The target is the chaperone NapD from Desulfovibrionaceae.

Target sequence: MAIASFIIHTTRQDLAGVKASLSQRRDATILPWESPPCLVAVIERPSKELERVEREFKATPGVLSVATAYLNIEDELGGEGAK

Starting nanobody, numbered sequentially along its chain: QVQLVESGGGLVQAGGSLRLSCAASGYTSSLSIMGWYRQAPGKERELVAGIILKYGLAYYADSVKGRFTISRDNAKNTVYLQMNSLKPEDTAVYYCAALEAGSVDWSYWGQGTQVTVSS

Computed backbone of the complex, before any changes:
Amino acid sequence: MAIASFIIHTTRQDLAGVKASLSQRRDATILPWESPPCLVAVIERPSKELERVEREFKATPGVLSVATAYLNIEDELGGEGAK
Amino acid sequence: QVQLVESGGGLVQAGGSLRLSCAASGYTSSLSIMGWYRQAPGKERELVAGIILKYGLAYYADSVKGRFTISRDNAKNTVYLQMNSLKPEDTAVYYCAALEAGSVDWSYWGQGTQVTVSS
Repeated sequence: MAIASFIIHTTRQDLAGVKASLSQRRDATILPWESPPCLVAVIERPSKELERVEREFKATPGVLSVATAYLNIEDELGGEGAK
Repeated sequence: QVQLVESGGGLVQAGGSLRLSCAASGYTSSLSIMGWYRQAPGKERELVAGIILKYGLAYYADSVKGRFTISRDNAKNTVYLQMNSLKPEDTAVYYCAALEAGSVDWSYWGQGTQVTVSS
């Protein structure tokens, strides 16, 4: 499992709708930020799925852009002496 | 049900430091995020810092980055706001807030603690 955070930019008009949509996800913790109008979405999923999750965020009505703000894949590093 | 109790506010000189505490009690295992808002007279309230309790990941308003640090003590169900290099413009009532997992809005609020920074 990887832990990733995304900064999701929207408009003041759309913030409430985007927040409601993303808060329905069981794999996401959503920190709403009112000024500027954006959301921090924290996701815990296998790293191979994160590109799909980003596409889902970008396709959400009201979302203007999505940027990765944090990525931790330490739990997915395998093998002896992984670091 | 969760109760939030803030402490640590007061009067401080510019350049000084204060540490705010917010102790959560009740059914705190349902909380996903805790954070600090502030509201100065004549201004909109603003989120100053938030922490994702499960991961300990912290996020800050641009106006306080590098000066303020939010942290948690899991054993005490308490979050802290360390405020360094304080400026007169940091003068405000500071509110602790908590978000329940699955909620779209902040679920619980403290009563607020006054921070006054003199020049």

All structures and binding effects here are predicted by computer, not measured in a laboratory.

What happens when the binder takes I52F and E100D together? Ile52 in its CDR2 loop rests against the target's Thr29 and Val42, while Glu100 in CDR3 has no steady target contact. Predicted affinity rises sharply, and this design becomes the template, the running best on which further swaps are made. Phe52 also reaches NapD's Leu31 and Val40, and binder Leu57 gains Val42, though binder Tyr59 loses Leu31. Asp100 stays out of contact, so the broad ring covering hydrophobic strand residues is the likelier cause, although the swaps are not separated.

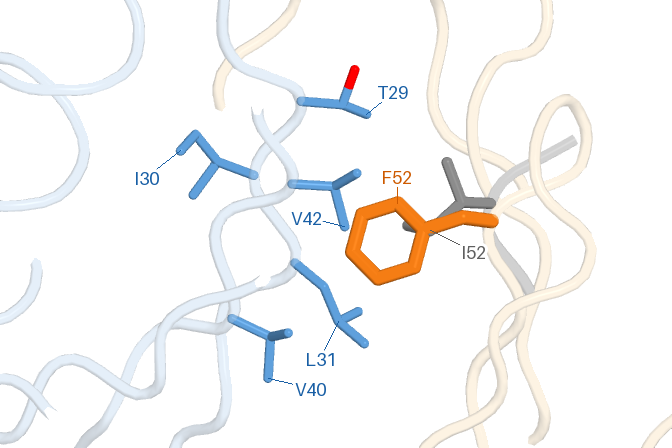
I52F beside target Thr29, Leu31, Val40 and Val42, with the old side chain gray, the new one orange and target residues blue. Here and below, any dashes link polar atoms that lie close in one sampled model; the description keeps to bonds found in a majority of the models.

How does the template respond to F52L with L57V? Both are in CDR2, where Phe52 covers that hydrophobic patch and Leu57 meets target Val42 and Tyr70. The variant is much less likely to bind, by the model, and is dropped. It cannot be placed reliably on NapD; the smaller side chains may leave the patch poorly filled.

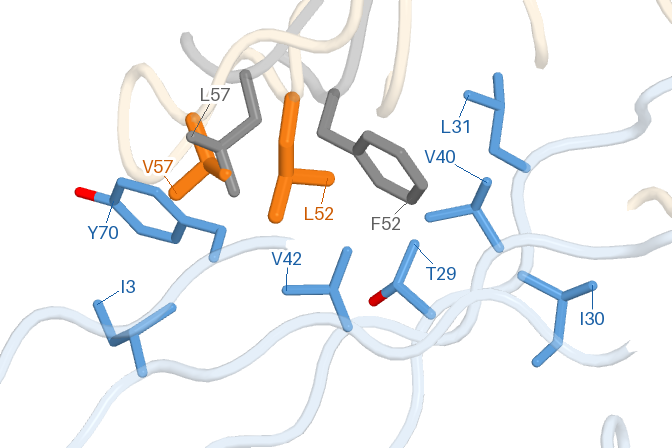
F52L and L57V near target Leu31, Val40, Val42 and Tyr70.

What about G50F with L99G? Gly50 in CDR2 grazes target Leu31 and Trp33, and Leu99 in CDR3 brushes target Ile30. The pair is predicted to impair binding severely, so the template stays. No dependable complex emerges. A ring may not fit where glycine sat, or the new glycine may loosen CDR3.

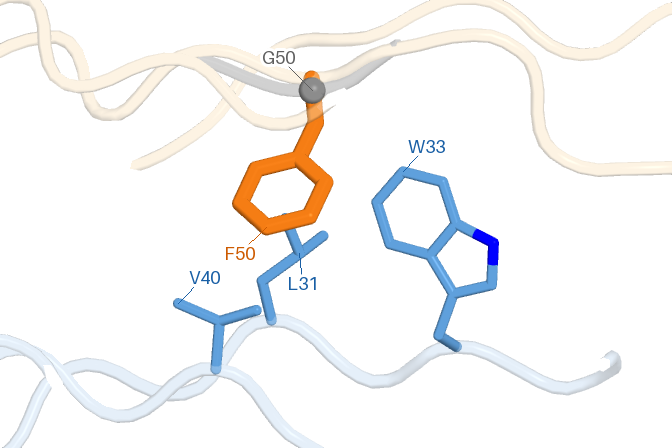
G50F laid onto the template's pose, near target Leu31, Trp33 and Val40.

What does S107N do at a CDR3 position with no steady hold on NapD? Predicted affinity falls steeply, and Ser107 is kept. The binder's placement becomes uncertain, a result the contacts do not explain.

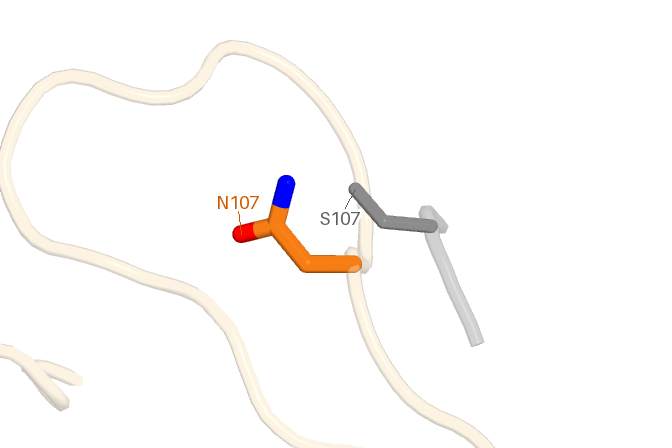
S107N, with no target residue close enough to draw.

How do F52I and V104Y fare together? Phe52 lies on the hydrophobic patch, and Val104 in CDR3 makes a backbone hydrogen bond to target Lys19. By the model, binding becomes far less likely, and neither swap is kept. Tyr104 preserves the bond and adds target Ala20, but Ile52 holds only Thr29, and binder Leu57 loses Val42. The loss of CDR2 packing probably outweighs anything tyrosine adds.

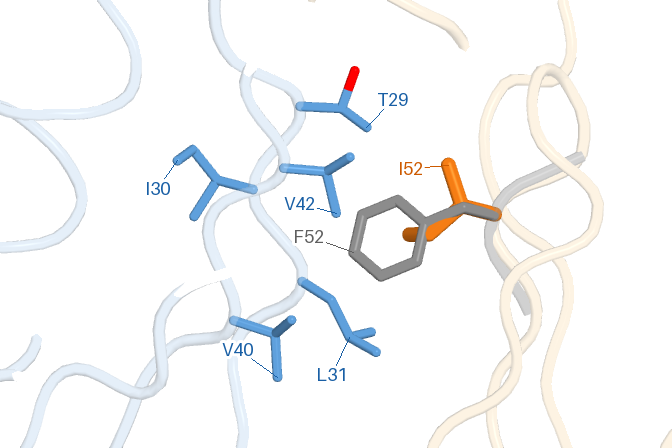
F52I among target Thr29, Ile30, Leu31, Val40 and Val42.

What follows from L57A with Y59S in CDR2? Leu57 touches target Val42 and Tyr70, while Tyr59 hydrogen-bonds to target Ser5 and lies against Ile7, Trp33 and Val40. The round brings a large fall in predicted affinity and leaves the template unchanged. The modelled complex is unreliable, but shrinking both side chains plausibly removes too much packing surface.

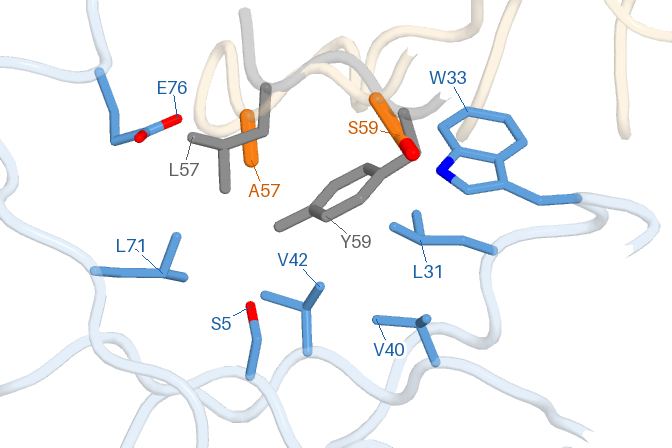
L57A and Y59S near target Ser5, Trp33, Val40 and Val42.

And I33S with K54I? Ile33 in CDR1 leans on target Thr29 and Leu31, and Lys54 in CDR2 forms a salt bridge with target Glu44. These swaps are predicted to impair binding greatly and are discarded. No clear binding arrangement is found. Isoleucine cannot pair with a negative charge, and serine offers leucine little hydrophobic surface, so either could contribute.

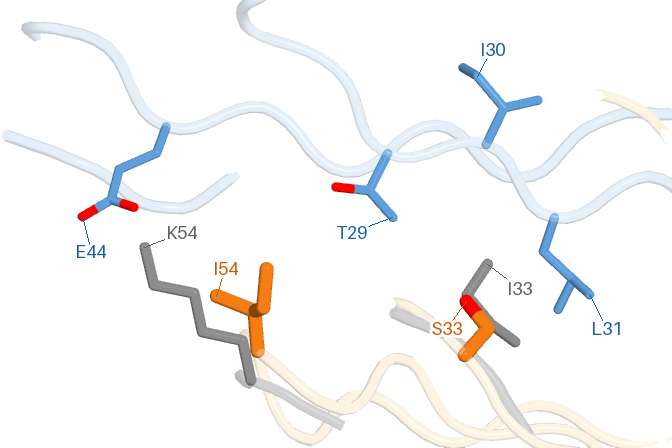
I33S and K54I laid onto the template's pose, near target Thr29, Leu31 and Glu44.

What if the binder carries K54R and L57K? Lys54 pairs with target Glu44, and Leu57 sits against target Val42 and Tyr70. Predicted affinity drops heavily, and the template stands. The new contacts cannot be trusted. Since arginine keeps the positive charge, lysine facing a largely hydrophobic surface is the stronger suspect, though neither is tested alone.

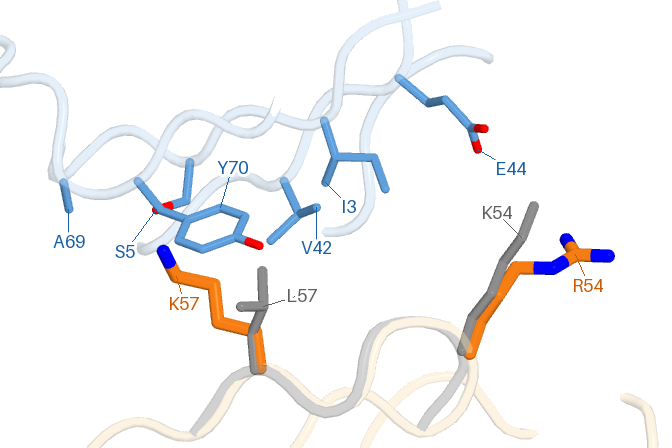
K54R and L57K laid onto the template's pose, near target Val42, Glu44 and Tyr70.

What does I33A do alone, replacing the CDR1 side chain that meets target Thr29 and Leu31? It is predicted to improve binding and joins the template. Ala33 only skims Leu31, but the binder's framework Tyr37 now reaches target Glu34. Binder Val104 trades its backbone hydrogen bond for packing against Lys19 and Ser23 on a target helix. Less bulk may let the nanobody settle differently, so a swap can matter well beyond its own contacts.

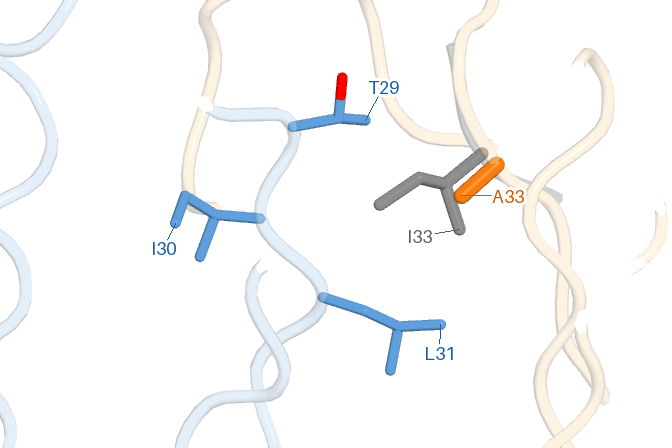
I33A beside target Thr29, Ile30 and Leu31.

How does this template take F52M with V104Y? Phe52 now contacts target Thr29, Ile30, Leu31, Val40 and Val42, while Val104 meets target Lys19, Ser23 and Ile30. The model makes this variant far less likely to bind, and it is set aside. Its position on NapD is unresolved. Flexible methionine may be a poor substitute for a flat ring, and tyrosine may crowd the helix.

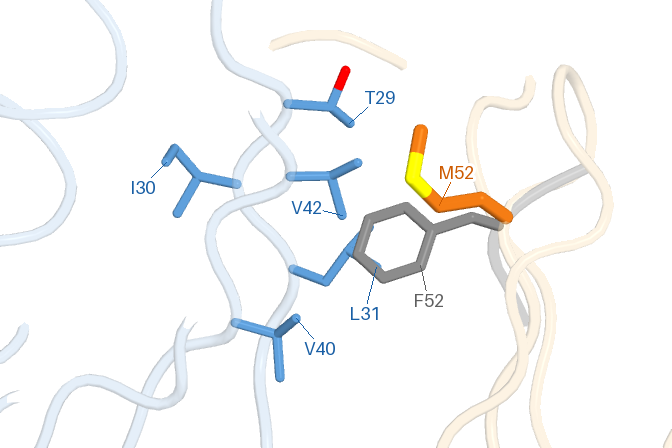
F52M among target Thr29, Ile30, Leu31, Val40 and Val42.

Where does F52P with L57V lead? Phe52 spans the same strand residues, and Leu57 adjoins target Val42 and Tyr70. Predicted affinity falls a long way, so both residues stay as they were. The variant has no convincing fit. Proline offers much less surface and restricts the backbone, which may distort CDR2, and the shorter valine could add to the loss.

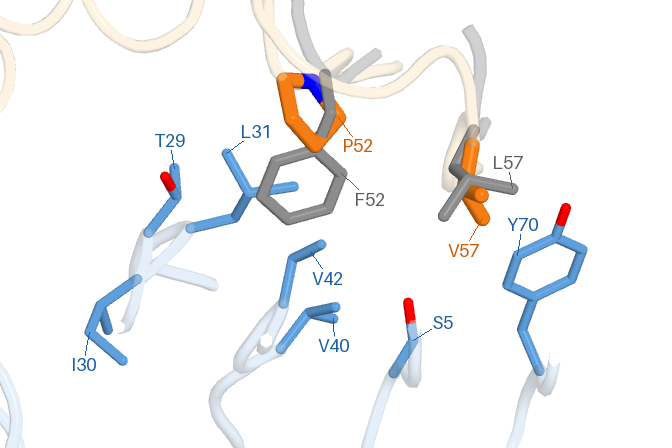
F52P and L57V near target Leu31, Val40, Val42 and Tyr70.

What comes of Y55W, where the CDR2 tyrosine touches target Ile3 and Val42 and hydrogen-bonds to Glu44? Predicted affinity rises, and Trp55 enters the template. The hydrogen bond goes, but tryptophan lies across NapD's Ile3, Thr29, Val42 and Glu44. Wider coverage of the strands seems to be worth more here than that polar bond.

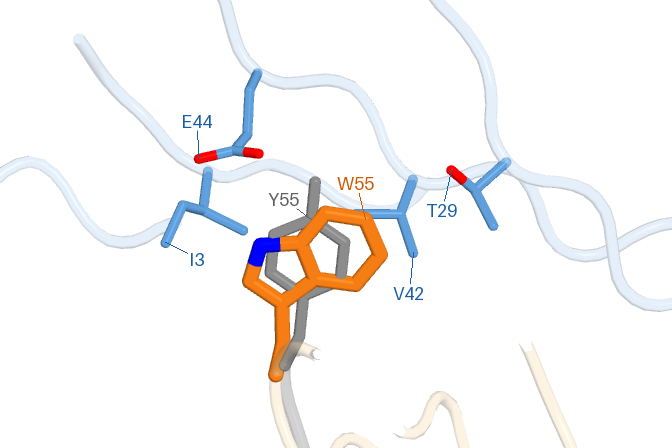
Y55W beside target Ile3, Thr29, Val42 and Glu44.

With Trp55 in place, what does F52V do to the binder's hold on target Thr29, Ile30, Leu31, Val40 and Val42? This single swap is predicted to impair binding severely, and Phe52 remains. Val52 misses Ile30 and Val40. Although binder Tyr59 gains target Leu31 and Val42, binder Trp55, Leu99 and Val104 lose Thr29, Pro32 and Ser23 respectively. This round isolates position 52 and suggests that hydrophobicity needs the ring's size and shape to seat the wider interface.

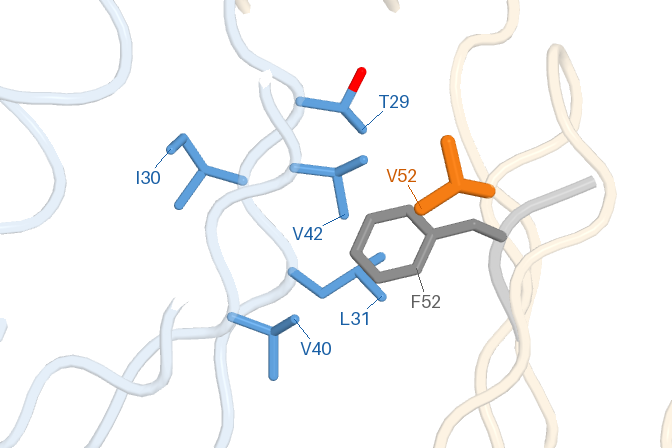
F52V among target Thr29, Ile30, Leu31, Val40 and Val42.

How does Y59S fare by itself? Binder Tyr59 hydrogen-bonds to target Ser5 and rests on Trp33 and Val40. Predicted affinity is about the same, and the template keeps tyrosine. Ser59 gives up Ser5 and Val40 but touches and hydrogen-bonds to Trp33, while binder Ala33 closes on target Leu31, perhaps compensating. This points toward L57A in the earlier pairing, though that round used a different template.

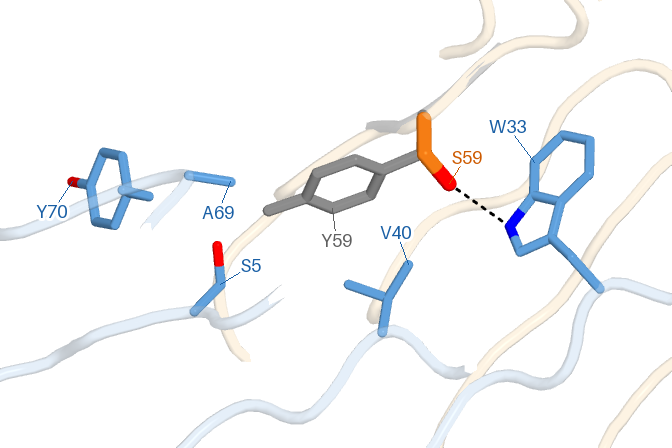
Y59S near target Ser5, Trp33 and Val40.

What is the effect of L99V, where the CDR3 leucine sits against target Pro32? By the model, binding is about as likely as before, and Leu99 stays. Val99 only brushes target Ile30 and Pro32, suggesting that close packing here contributes little.

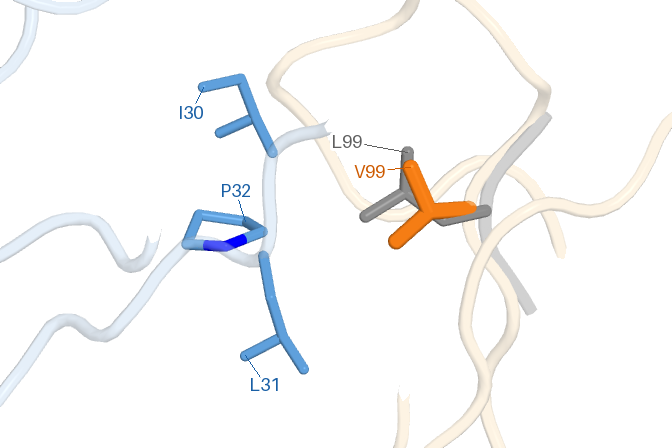
L99V beside target Ile30, Leu31 and Pro32.

What about S32F, at a CDR1 serine in faint contact with target Thr29? Predicted affinity falls sharply, and the swap is rejected. No trustworthy complex results; the ring may simply lack room.

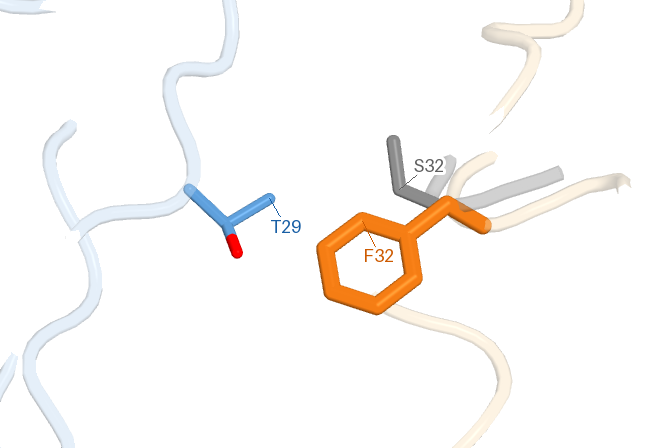
S32F near target Thr29.

The best design overall carries I33A, I52F, Y55W and E100D, and is far more likely to bind than the starting nanobody, by the model, with a confidently predicted interface.

Final sequence: QVQLVESGGGLVQAGGSLRLSCAASGYTSSLSAMGWYRQAPGKERELVAGIFLKWGLAYYADSVKGRFTISRDNAKNTVYLQMNSLKPEDTAVYYCAALDAGSVDWSYWGQGTQVTVSS

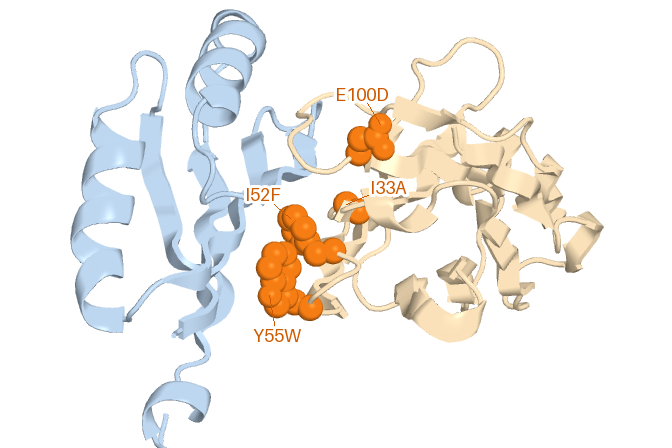
The final complex, with the target pale blue, the binder pale orange and side chains that differ from the start as orange spheres.

Against NapD, the predictions favor broad aromatic side chains in CDR2: Phe52 over target Thr29, Ile30, Leu31, Val40 and Val42, and Trp55 extending the cover to Ile3 and Glu44. They also favor a small alanine over isoleucine at binder position 33. A positive Lys54 facing target Glu44, a hydrophobic Leu57 by Tyr70 and a compact Val104 against the helix look worth keeping, though they change only in paired swaps.

Other modelled contacts go untested: binder Asp105 forms a salt bridge with target Lys19, Trp106 meets target Leu31 and Pro32, and framework Tyr37 and Leu47 meet target Glu34 and Trp33. Binder position 59 tolerates serine, and 99 tolerates valine. The predictions argue against replacing Phe52 with a nonaromatic residue, putting a large ring at 32 or asparagine at 107, and, less certainly, adding bulk at 50 or shortening or charging Leu57.